Interviewer: The starting design is a 68-residue minibinder: DDALVYAAYLAVLRGASPEEARELRAIYARYLRRRRSGAESPEAVMHRFLREVISWRFGSPFSGSDAL

Its target is a phosphoglycerate mutase family protein from Enterobacteriaceae: MEITLVRHGKPDLKKSGRVNATGMREWVSAYDASRISGSPASAAKAACQNSNLIVSSPLPRAVSSLHTLGVKPNFILNELSEAPLPIFNVPAIKLPPSLWLVFFRLLWLAGASSKSESCADAQQRAKRVADHLTALAHEHEQVFSMGHGIMNKLIAKELERAGWKKVTDGESGYWGTVRYALPTF

A model of the two together, with the target as the first chain:
């Protein structure tokens, strides 16, 4: 049986200039509301065509990626949602959103959380998702999961802890695809 | 921009064991070399740094990662 983890395609979002923390909150809100543009990577398309069950994050960029593949999800798993980015007020500083992402994600890795999900909480959620995908794979054999960059990495680690073996190396970026197999000896 | 990256790096480093800290310092040293070389944009180098820190923290089932 196999589980394939796929990251959504490129969000259709206009390039921004430098913004303060309030502008970064607005940018993240726009990102979360956006659909994707462009074409699917061949590995993601092939994995989708070979799947028996398609599960997806509820976020527009994940659902839009499945629509681009010409399919609908069989299930929406709310816990497939991306780990939220904590945003802290940093007075008198403006950065491009891409650099704010680096800074706040590093703080999140260091254990910072305000009222958002901590790194530790996201790891526990990733374990629950890995267990759920494993149960679906026992029933359906070939599971395709449309998700997000951080959460897919956390879920992949939990699948490996549970005995799943990586069949292909994961690719970074939009449409990044990794396959896991569980031996049925 | 580099000052913010350094401050965040120190925050991550404080949570690391001595063995883990050695690896993280090597990642930061590569970041500094790439920044000095000018071969890549500051944005690309900073995102590569984040990717390497995430892989250090969680392992590397993917060849890279993104913040969202």

How does the binder sit?

Designer: Its third helix lies along a largely hydrophobic target helix bearing Leu99, Val102, Leu106 and Leu109, with its first helix alongside. Its tail reaches target Arg7 and Tyr31. All structures and binding effects here are computed, with none tested experimentally.

Interviewer: How do Val12→Arg and Leu68→Ala affect the favourability of binding?

Designer: It is predicted to fall sharply. Arg12 still meets target Ala110, but Ala68 loses target Trp27 and Leu101 while keeping Tyr31. Reduced hydrophobic contact at the tail may be responsible, though the swaps cannot be separated.

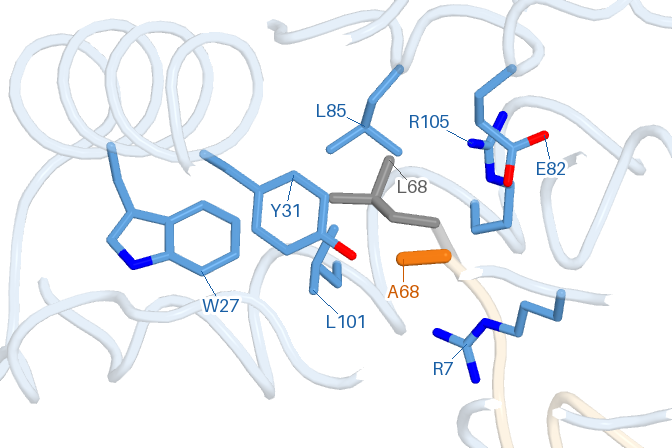
Leu68→Ala near target Trp27, Tyr31 and Leu101, with the old side chain gray, the new orange and target residues blue. These views use one predicted model apiece and draw its polar contacts as dashes; the text follows the consensus of the predictions, so the two can differ.

Interviewer: How do Leu50→Tyr and Phe58→Ile change affinity?

Designer: They are expected to lower it. Tyr50 keeps leucine's partners but brings a hydroxyl to a greasy surface. Ile58, ending the third helix, gives up target Trp108, Cys119 and Gln123 and gains Lys153. Either change could be costly.

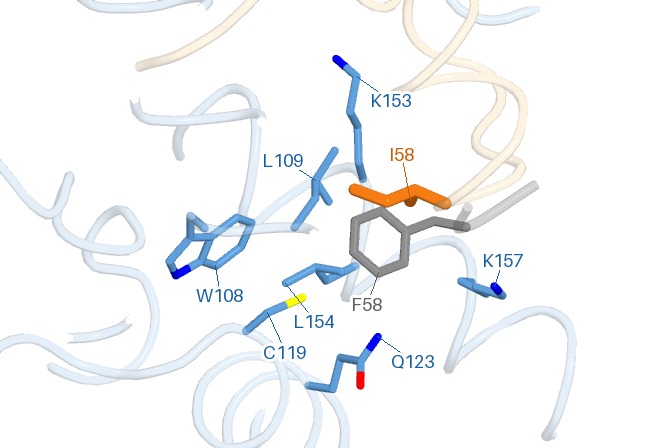
Phe58→Ile among target Trp108, Leu109, Cys119 and Lys153.

Interviewer: Would Phe49→Pro with Asp66→Val raise or lower binding?

Designer: Lower it greatly, by prediction, and no reliable bound arrangement emerges. Phe49 originally rests against target Leu106, and Asp66 forms a salt bridge with target Arg7. Proline may disrupt the third helix, and valine cannot supply that charge.

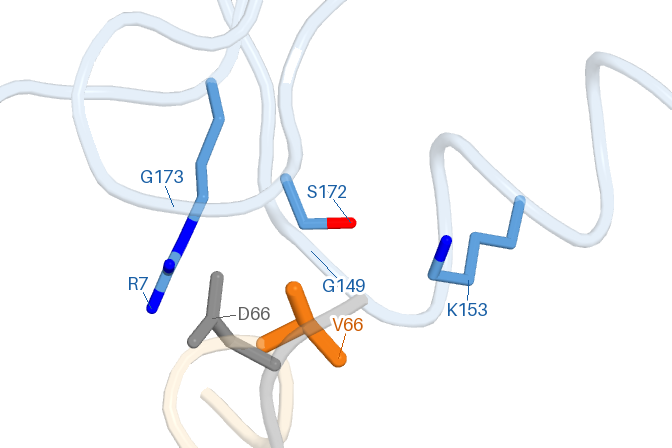
Asp66→Val near target Arg7, Lys153 and Gly173.

Interviewer: Suppose I introduce Val5→Ala and Met46→Leu. What happens?

Designer: Predicted binding increases, making this the working design. Position 5 has no lasting target contact either way, and Leu46 keeps target Leu99 but leaves Val102. The binder repositions: its Glu43 gains a salt bridge with target Arg18, its Leu4 reaches target Leu95 and Trp100, and its Ala8 and Val12 lose contacts. The benefit may come from this new seating.

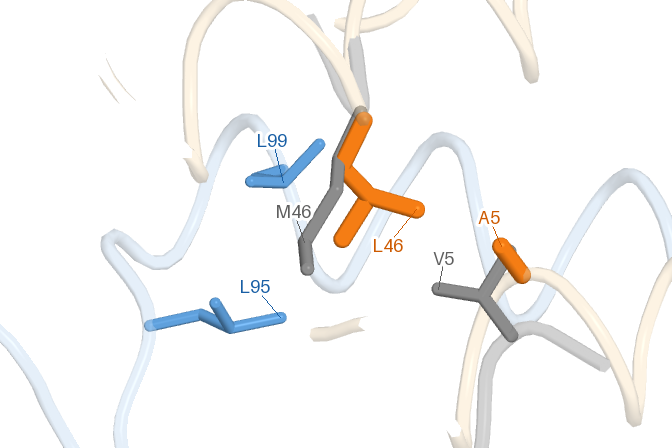
Met46→Leu and Val5→Ala with target Leu95 and Leu99, the old binder overlaid on the new pose.

Interviewer: Is the variant with Phe62→Tyr and Ser65→Ile an improvement?

Designer: No, modelled binding is about the same, so neither swap stays. In the tail, Tyr62 loses phenylalanine's contact with target Ile150, and Ile65 loses a backbone hydrogen bond to target Arg7. Both contacts seem dispensable here.

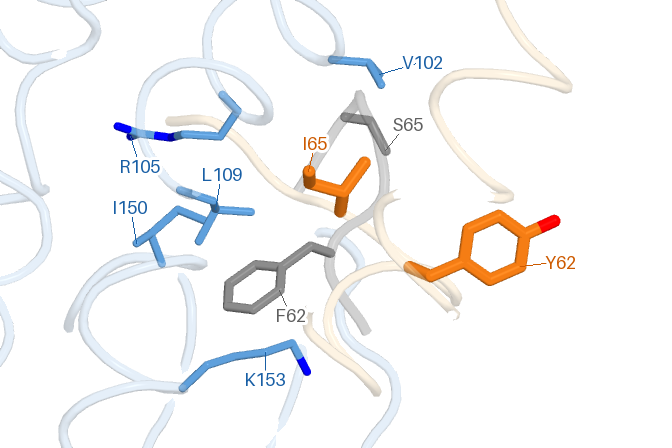
Phe62→Tyr and Ser65→Ile near target Val102, Arg105 and Ile150.

Interviewer: What happens when the binder carries Ser65→Met and Leu68→Gln?

Designer: Binding is expected to stay level, and the working design stands. Met65 has no stable partner. Gln68 loses target Trp27 and Leu101 but stays against Tyr31 and hydrogen-bonds to Arg105, so polar contact may offset the lost packing.

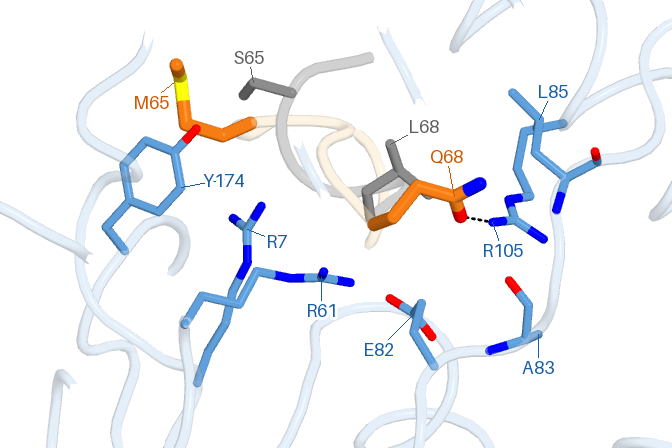
Leu68→Gln and Ser65→Met near target Arg7, Arg105 and Tyr174.

Interviewer: How do Leu50→Ala and Pro61→Glu affect the favourability of binding?

Designer: It drops steeply in the prediction. Leu50 spans target Val102, Phe103 and Leu106, whereas alanine reaches only Val102, probably leaving a central gap. Glu61 may contribute too, trading proline's packing against target Lys153 for a backbone hydrogen bond there and contact with target Ser172.

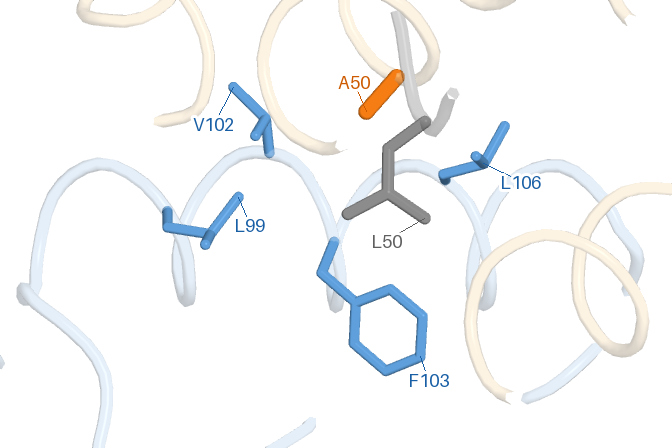
Leu50→Ala facing target Leu99, Val102, Phe103 and Leu106.

Interviewer: How do Ser65→Glu, Asp66→Ser and Leu68→Phe change affinity?

Designer: Computed affinity hardly moves, so they are set aside. Glu65 only grazes the target, and Ser66 loses the salt bridge to target Arg7. Phe68 lies against target Val28, Tyr31, Leu85 and Leu101, where its broad ring may compensate.

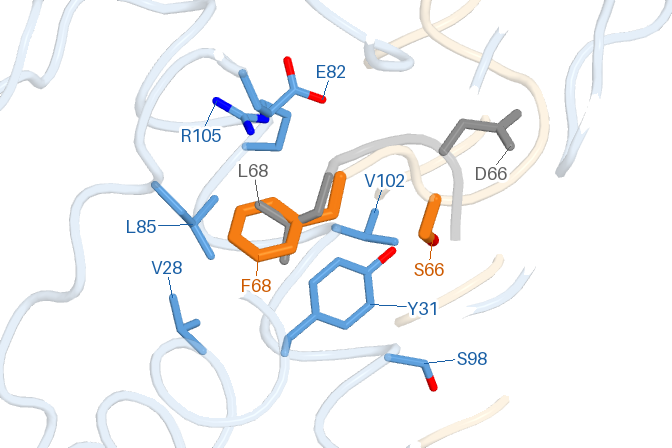
Leu68→Phe and Asp66→Ser with target Val28, Tyr31 and Leu85.

Interviewer: Would Glu43→Asp, Leu46→Ala and Arg51→Gly raise or lower binding?

Designer: Lower it substantially, according to the model. The shorter Asp43 loses the salt bridge to target Arg18 and hydrogen-bonds to target Ser98 instead. Ala46 meets target Val102 in place of Leu99. Arg51 makes little contact to begin with, but glycine may destabilise the third helix. The lost bridge and a looser helix are both plausible causes.

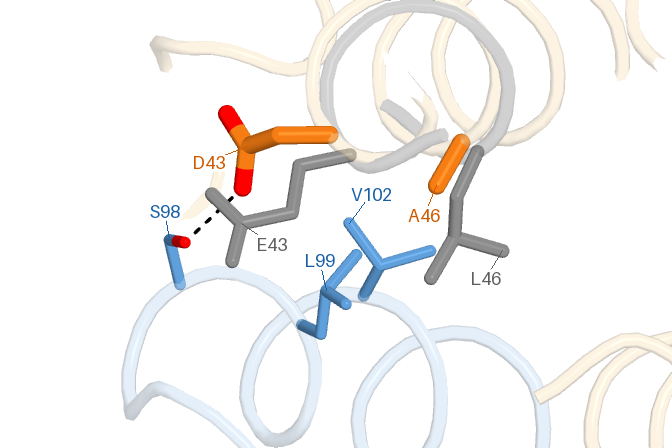
Glu43→Asp and Leu46→Ala with target Ser98, Leu99 and Val102, the old binder overlaid on the new pose.

Interviewer: Say I introduce Asp1→Leu, Phe58→Met and Leu68→Tyr. What happens?

Designer: Predicted binding increases, and all three enter the working design. Position 1 just brushes target Leu95 either way. Flexible Met58 keeps target Leu109, exchanges Ala110 for Ile150 and Lys153, and adds a backbone hydrogen bond to Lys157. Tyr68 loses target Trp27 but keeps Tyr31 and Leu101, adds Val28, Glu82 and Leu85, and hydrogen-bonds to Asp32. A ring with a polar tip seems suited to that partly acidic pocket, though no single swap can take the credit.

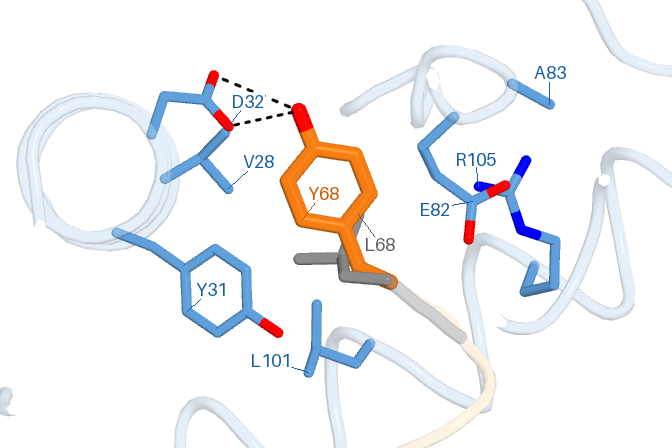
Leu68→Tyr among target Val28, Tyr31, Asp32 and Leu101.

Interviewer: Does Arg34→Trp with Val53→Ala improve binding?

Designer: No, it is predicted to be neither better nor worse, and neither swap is kept. Position 34, in the second helix, has no persistent target contact. Ala53 still reaches target Leu106, so valine's extra bulk appears unnecessary.

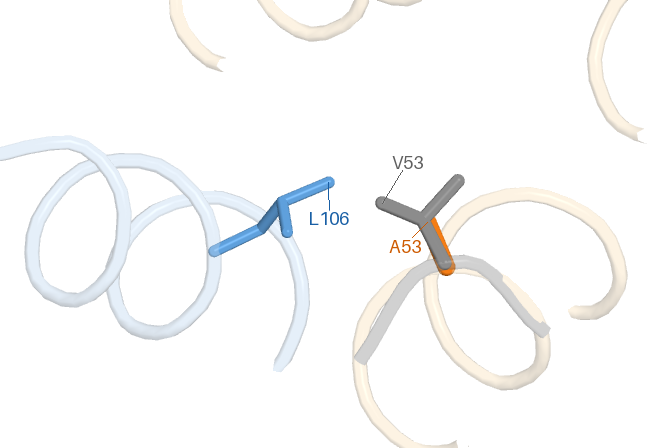
Val53→Ala beside target Leu106.

Interviewer: What happens with Leu4→Val, Arg57→Glu and Ser65→Gln?

Designer: Binding is expected to deteriorate. Val4 keeps target Ile93 and Phe103. Glu57 loses arginine's hydrogen bond to the backbone of target Leu109, which a carboxylate cannot donate. Gln65 trades a side-chain hydrogen bond with target Arg7 for one to the backbone of target Tyr174. The altered polar contacts may explain the decline.

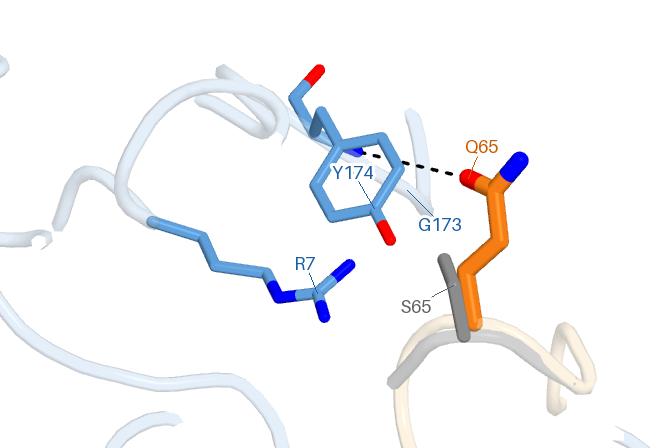
Ser65→Gln beside target Arg7, Gly173 and Tyr174.

Interviewer: How do His47→Leu, Leu50→Phe and Ile54→Arg affect the favourability of binding?

Designer: It goes down a long way in the model. Leu47 loses target Val102, and Arg54 loses target Val102 and Leu109 while bringing charge beside Leu106. Phe50 touches more of the target than leucine does, adding Leu99 and Leu106, but more contact need not mean a better fit.

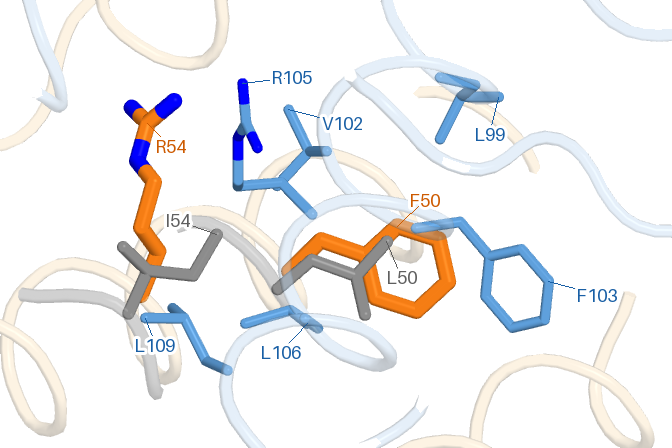
Leu50→Phe and Ile54→Arg facing target Val102, Phe103, Leu106 and Leu109.

Interviewer: How do Val12→Ala and Glu20→Arg change affinity?

Designer: They leave predicted affinity about unchanged and are not carried forward. Ala12 only skims target Leu106, but binder Ala8 picks up that contact, perhaps compensating. Position 20, in the second helix, has no regular partner with either charge.

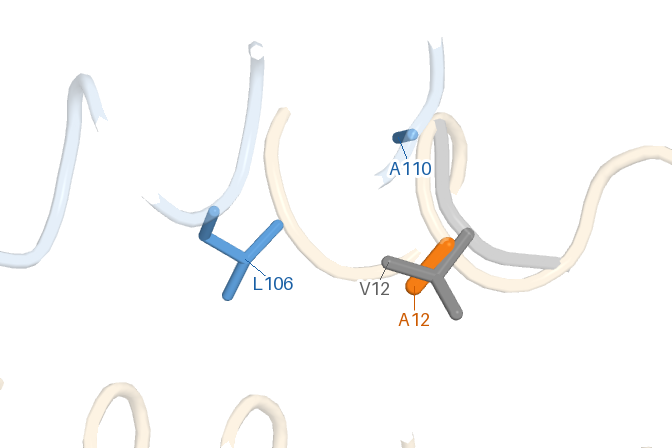
Val12→Ala near target Leu106 and Ala110.

Interviewer: Would Leu46→Ala, His47→Tyr and Val53→Ala raise or lower binding?

Designer: Neither, by prediction, so the working design stays. Ala46 nearly loses target Leu99, while Tyr47 keeps target Leu99 and Val102 and adds Ser98. Ala53 retains target Leu106. This suggests that Ala46 alone does not explain the earlier drop with Asp43 and Gly51, although Tyr47 could be compensating here.

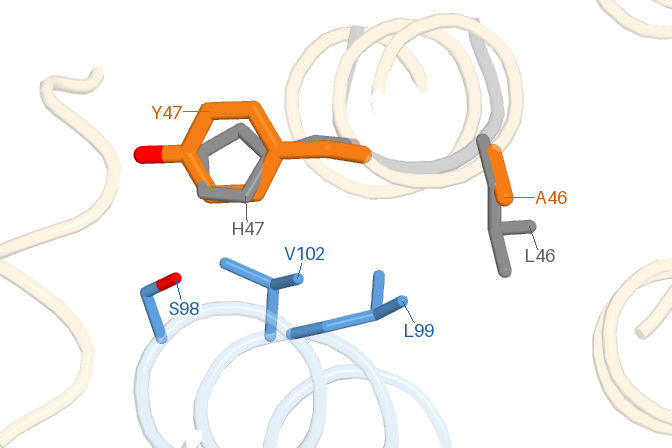
His47→Tyr and Leu46→Ala beside target Ser98, Leu99 and Val102.

Interviewer: Which design comes out best overall?

Designer: The one carrying Asp1→Leu, Val5→Ala, Met46→Leu, Phe58→Met and Leu68→Tyr: LDALAYAAYLAVLRGASPEEARELRAIYARYLRRRRSGAESPEAVLHRFLREVISWRMGSPFSGSDAY

It is predicted to bind far better than the start, with a confidently modelled interface.

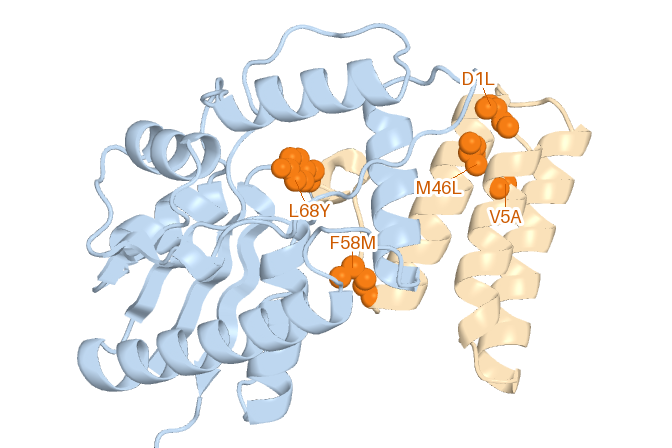
The whole final complex, with the target pale blue, the binder pale orange and side chains that differ from the start as orange spheres.

Interviewer: What does this target want from a binder?

Designer: The predictions favour an intact helix presenting medium-sized aliphatic side chains, Leu50 and Ile54, to target Val102, Phe103, Leu106 and Leu109, with flexible Met58 at its end. Polar anchors flank them: Glu43 for target Arg18, and Arg57 for the backbone of target Leu109. In the tail, they favour a sizeable residue at 68, with tyrosine reaching both target Tyr31 and Asp32. Binder Asp66 pairs with target Arg7, though serine is tolerated alongside Phe68.

Binder positions 12, 46 and 53 accept alanine in some combinations, and 65 accepts varied side chains. The predictions disfavour variants with proline or glycine within the third helix, alanine or aromatics at 50, charge at 54, reversed charge at 57, or alanine at 68. Because every swap comes with others, each of these preferences remains an inference.